User: The target is ribosomal RNA large subunit methyltransferase H from Betaproteobacteria, possibly just one domain of it.

Target sequence: MKLLVIAVGHKMPQWVQIACEDYLKRMPREYTLEVKELKPDITPSKEALKIRQVIAKGDHVIAMDEHGMDITTLHMSKTMTNWRLLGKNIALIIGGANGLDQSILQMANEIWRLSSLTLPHAMARLLLIEQLYRSYTILENHPYHRE

Starting minibinder: HGFEALEDLLADIDDPEVARKAAALFIAVMRLEQSGFDPEAAREVARAFVELFRAFGPDRRRDAEEFLDALAERFRDQPNVRRELERVRREFRS

Here is the predicted structure of the unmutated complex.
């Protein structure tokens, strides 16, 4: 199963980039985690055109939005298990500074809220990647998920 | 945002171990606020702080104390957090 984070944005502090890469490397082959970085555009609607080009047919699409459903790490891990069993890949979408266009939210299969706080793009990406790793560690009963 | 002090301290990090511990502290603070300042989440923040500043080493002790004071001020209305930050301060004295 492949997890693809489609992130609109291109600059992150070095320590954030290093931490994200470290979490990506810790993901096993059964849950391969990758990031596709897209450059910001003038409007979210132009960014949406680029995002759609990256989404593969049949992917389960999850959009990150401040108005999305609050989810637990346990719910995240159950989602990962279910989609692996069905042979689906997951696309997780993080918008740029101006958020995601409504067309992306309307096409998404699920809309998640990562935090009640408004986060800079780099921090939102770090949080999502860490939460995906923590969700995997729940499936494996790995000590990381407990702290 | 409330993480500006952390970003200033971490601006020059290029060591993957230190970067991962910095990320752990950020995530622990996020989880603390999301939990409504749960005691266990406060212990997580304290633990992540200690792990980060041990990785920086003893020559950064003043920086650690300054950041600890900033966290204590930020969460001054949260007894669970203040108690855990005091435990950390005592640990650094040893």

Where is the site?

Expert: It is a largely helical surface, where the target's hydrophobic W15, I18, M123 and L126 lie near its charged D22, E130 and R134. The binder meets it mainly with helix 2. All structures and binding effects here are computed predictions, not measurements.

User: The first trial changes the binder's I to Y at position 13 and A to L at position 22. What happens?

Expert: I13, in a loop, and A22, in helix 2, both rest against target W15. The pair is predicted to be tolerated, and the starting design remains the incumbent, the best so far. L22 keeps that contact, while Y13 only grazes target Q14 and W15. The extra bulk seems to add little.

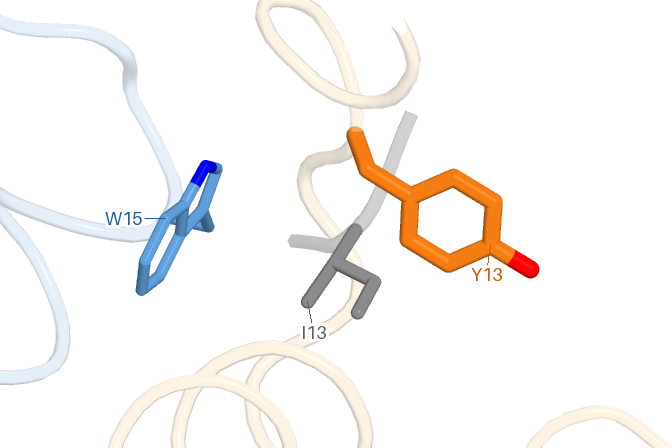
I to Y at position 13 near target W15, with the old side chain gray, the new one orange and target residues blue. Here and below, any dashes link polar atoms that lie close in one sampled model; the description keeps to bonds found in a majority of the models.

User: What about I to H at position 27?

Expert: I27, in helix 2, lies against target E130. Predicted affinity holds steady, so the incumbent stays. H27 hydrogen-bonds to target Y23 and touches L126 and E130. The bond may only repay the cost of partly burying a polar ring.

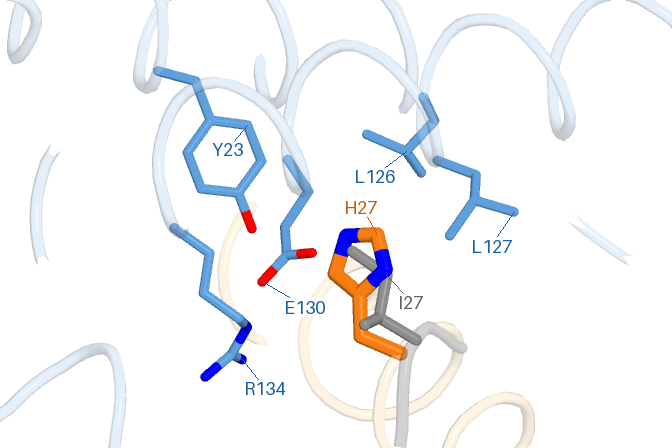
I to H at position 27, with target Y23, L126, L127, E130 and R134.

User: And Q to A at position 34?

Expert: Q34, in helix 2, just brushes target L114 and S115. The mutation is predicted to boost binding and enters the incumbent. A34 makes no lasting target contact in this model, so the benefit may come from shedding a flexible polar group or from alanine's preference for helices.

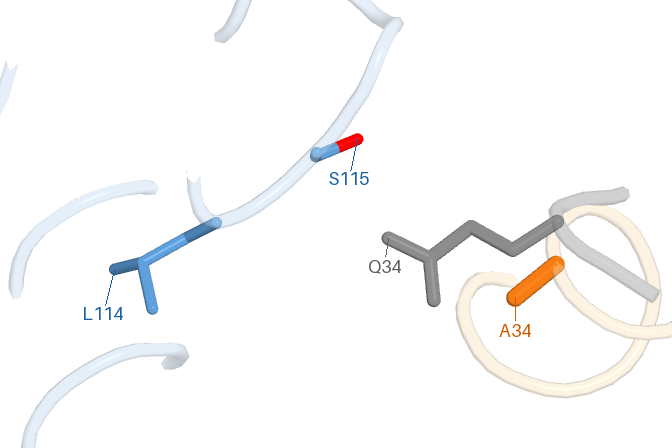
Q to A at position 34, beside target L114 and S115.

User: How does E to M at position 7 fare?

Expert: E7, in helix 1, has no stable contact with the target at this stage. The design is about as likely to bind, by the model, and the mutation is dropped. M7 reaches target P13, W15 and M123, but these hydrophobic contacts bring no evident gain.

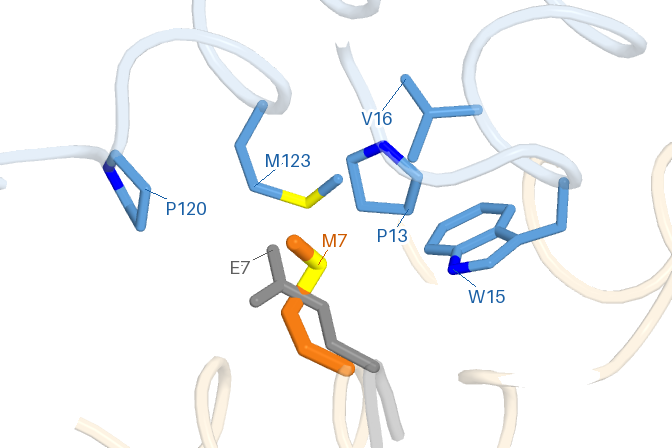
E to M at position 7, with target P13, W15, V16, P120 and M123.

User: What of A to D at position 19 with F to I at position 26?

Expert: Both are in helix 2. A19 touches target W15 and I18, and F26 touches target M123, L126 and L127. Predicted affinity falls sharply, and the pair is rejected. D19 keeps alanine's neighbors, putting a charge against hydrophobic groups. I26 contacts W15 and M123 but loses the leucines, and binder M30 leaves target L117. Either mutation could be responsible.

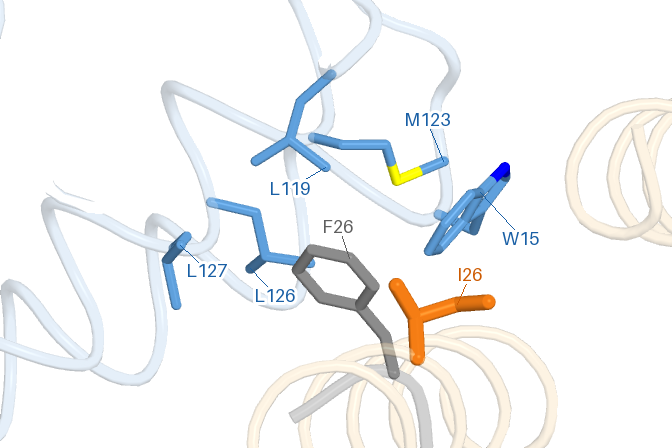
F to I at position 26, with target W15, L119, M123, L126 and L127.

User: What does E to Q at position 33 do?

Expert: E33, in helix 2, skims target L117. The swap is predicted to be tolerated, leaving the incumbent unchanged. Q33 touches L117 just as lightly, so the charge probably matters little. Elsewhere, binder R20 loses its salt bridge to target D22 without apparent cost.

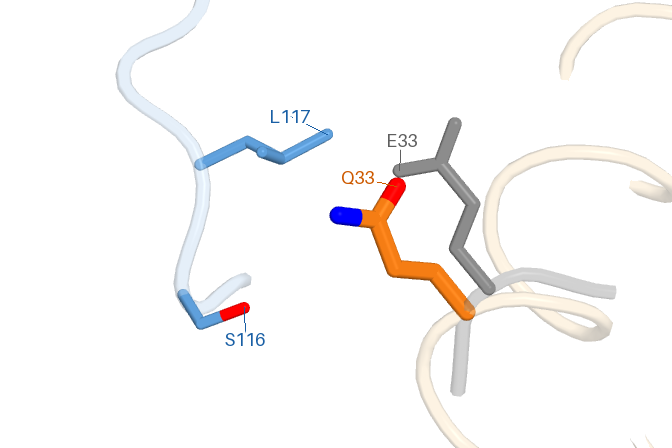
E to Q at position 33, near target S116 and L117.

User: And A to F at position 23?

Expert: A23, in helix 2, sits against target L126. This mutation is predicted to be severely damaging and is discarded. F23 touches target L126, L127 and E130, but binder F26 loses L126 and binder I27 loses L127. The ring probably crowds a snug spot and displaces its neighbors.

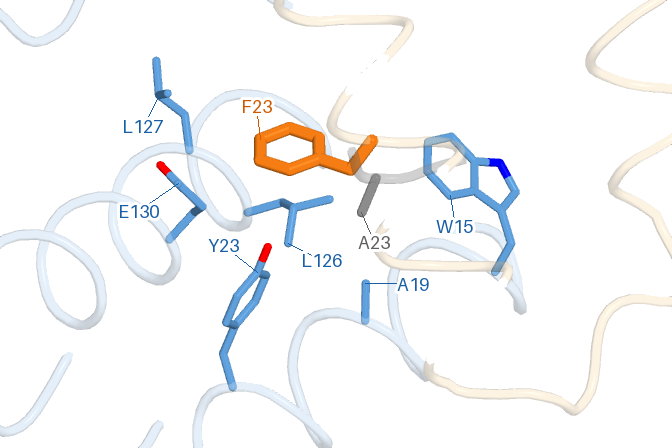
A to F at position 23, with target W15, A19, Y23, L126, L127 and E130.

User: What about F to M at position 26 with M to I at position 30?

Expert: F26 contacts target M123, L126 and L127, while M30, a turn along helix 2, contacts target L117, L119 and L127. Predicted affinity rises, and both mutations join the incumbent. M26 now meets W15 and M123, I30 meets L119 and M123, and binder F3 settles onto target L117, L119 and P120. The repacking may let helix 1 fit better, though neither mutation can be credited alone.

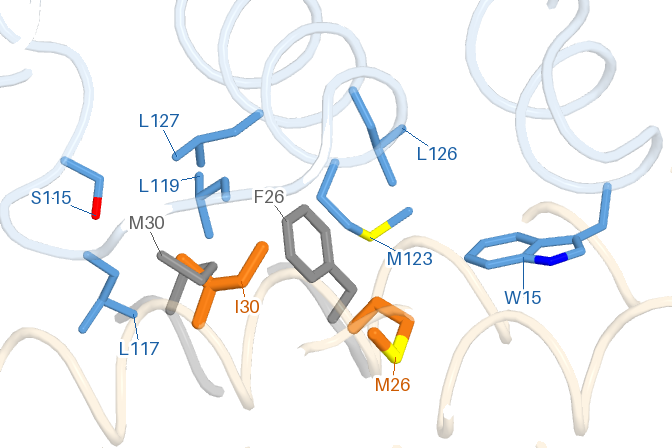
M to I at position 30 and F to M at position 26, with target W15, S115, L117, L119, M123, L126 and L127.

User: How about E to L at position 7 with A to P at position 19?

Expert: E7 now touches target W15 and M123, with a backbone hydrogen bond to W15. Binder A19 lies on target W15 and I18. The design is far less likely to bind, by the model, so neither is kept. L7 retains only its packing on W15, and P19 shifts to target I18 and A19. Binder I13 and P16 also lose contacts. Proline may distort helix 2, but its effect is not isolated.

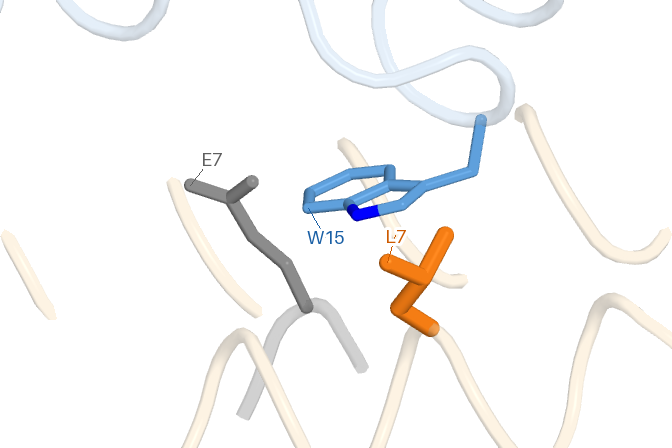
E to L at position 7 near target W15, with the old binder laid onto the new pose.

User: What comes of A to R at position 24?

Expert: A24, in helix 2, has no regular partner on the target. The mutation is predicted to be advantageous and is carried forward. R24 reaches target Y144 and E147, forming a salt bridge with E147. These additions likely outweigh having the positive charge of target R134 nearby.

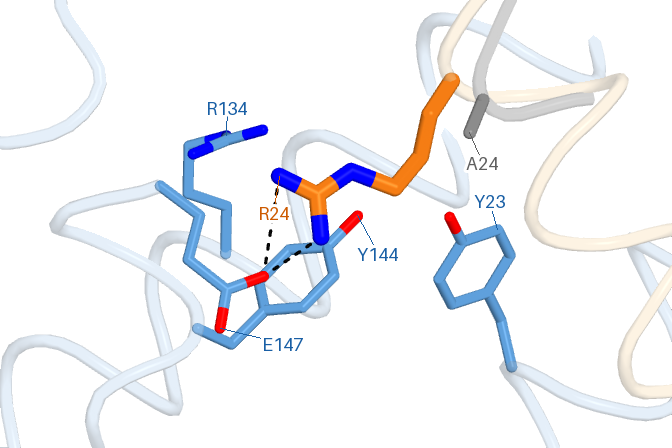
A to R at position 24, with target Y23, R134, Y144 and E147.

User: And D to S at position 38?

Expert: D38 is in a loop, clear of the target. The change is predicted to diminish binding, so aspartate stays. S38 makes no steady contact either, leaving the loss unexplained by the interface. Aspartate may help stabilize the binder's own structure.

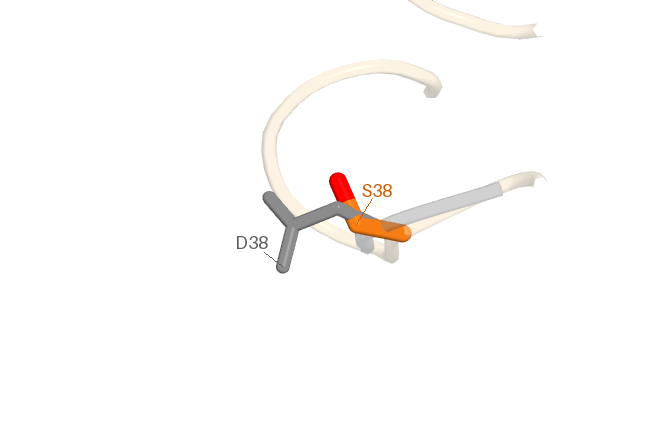
D to S at position 38, with no target residue close enough to draw.

User: What about A to T at position 22?

Expert: A22 still leans on target W15. Predicted affinity falls, and the incumbent stands. T22 keeps that contact, but binder F3 loses target L117, L119 and P120. Since leucine was tolerated here in a paired trial, threonine's polarity or its helix-unfriendly branching is a likelier cause than size.

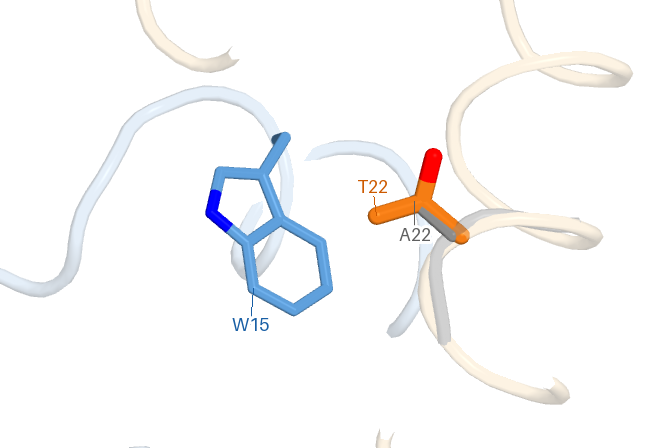
A to T at position 22, beside target W15.

User: How does E to M at position 7 fare in the present incumbent?

Expert: E7 now lies against target P13, W15 and M123, with its backbone bonded to W15. Again predicted affinity barely moves, and glutamate stays. M7 keeps the backbone bond and touches target W15, P120, A122 and M123. Either long side chain seems able to cover this patch.

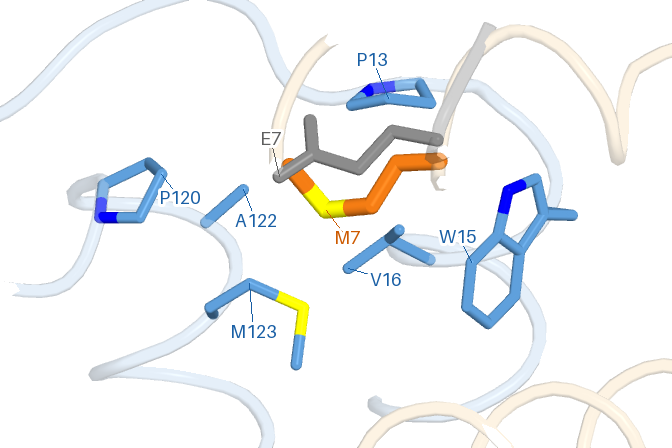
E to M at position 7, with target P13, W15, V16, P120, A122 and M123.

User: And Q to R at position 78?

Expert: Q78 occupies a loop away from the interface. The mutation is predicted to be tolerated but is not adopted. R78 also stays off the target, so its charge presumably has little to act on.

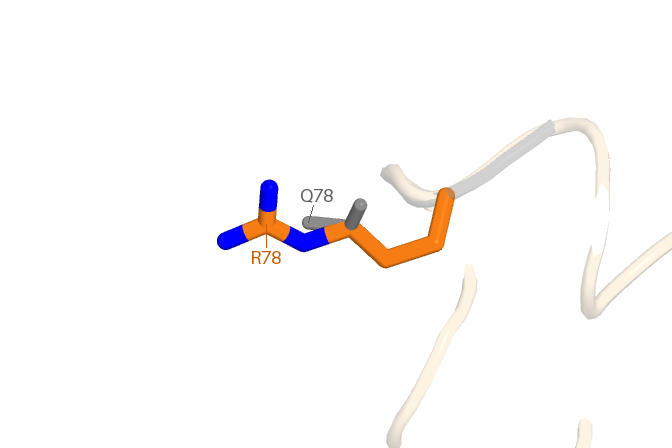
Q to R at position 78, with no target residue near enough to show.

User: What does F to Y at position 3 do?

Expert: F3, in helix 1, covers target L117, L119 and P120. The design is no more or less likely to bind, by the model, and F3 remains. Y3 trades L117 for target M123, while binder E4 and E33 lose their contacts. Either aromatic ring appears to suit this hydrophobic loop.

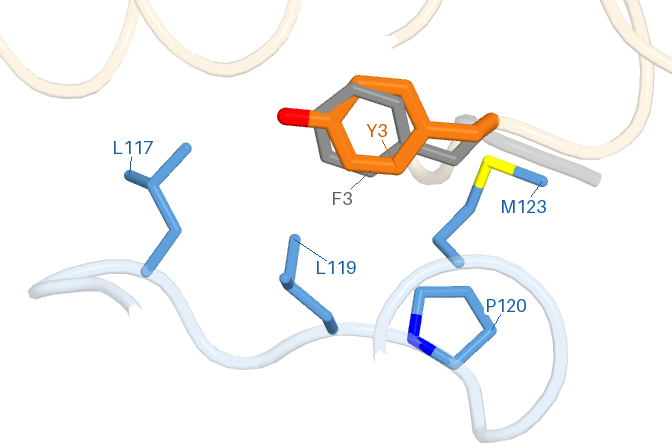
F to Y at position 3, with target L117, L119, P120 and M123.

User: What about E to I at position 17?

Expert: E17, in helix 2, makes no persistent target contact. Predicted affinity is essentially unchanged, as is the incumbent. I17 finds no partner either, probably because it faces solvent.

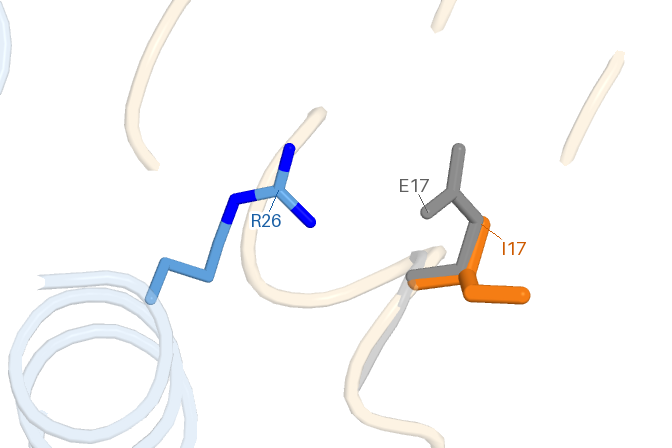
E to I at position 17, with target R26.

User: Which design is best overall?

Expert: The best carries Q to A at position 34, F to M at position 26, M to I at position 30 and A to R at position 24. It is far more likely to bind than the start, by the model, and its interface is predicted with confidence.

Final sequence: HGFEALEDLLADIDDPEVARKAARLMIAVIRLEASGFDPEAAREVARAFVELFRAFGPDRRRDAEEFLDALAERFRDQPNVRRELERVRREFRS

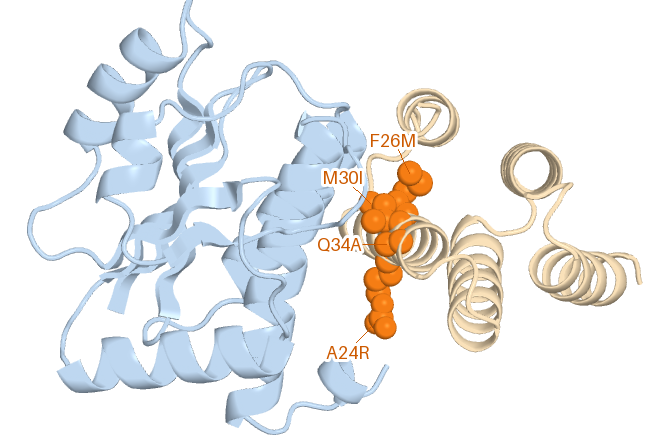
The final complex, with the target pale blue, the binder pale orange and side chains that differ from the start as orange spheres.

User: So what does this target want from a binder?

Expert: The predictions favor hydrophobic coverage with charged partners at the rim. Binder L10, I13, A22 and M26 surround target W15, helped by a long side chain at position 7. Binder M26 and I30 cover target M123, and an aromatic at position 3 covers the target's L117 to P120 loop. Binder I27 meets target L127 and E130, though histidine also serves. At the rim, arginine at position 24 is favored, pairing with target E147, while binder R20 and R31 pair with target D22 and E130.

The predictions also favor alanine at binder positions 23 and 34, and probably 19, where aspartate and proline each appear in a pair predicted to be very damaging. They argue against a bulky ring at 23, threonine at 22 and serine in place of D38. Extra contacts alone do not reliably raise predicted affinity, especially when they displace a neighbor's.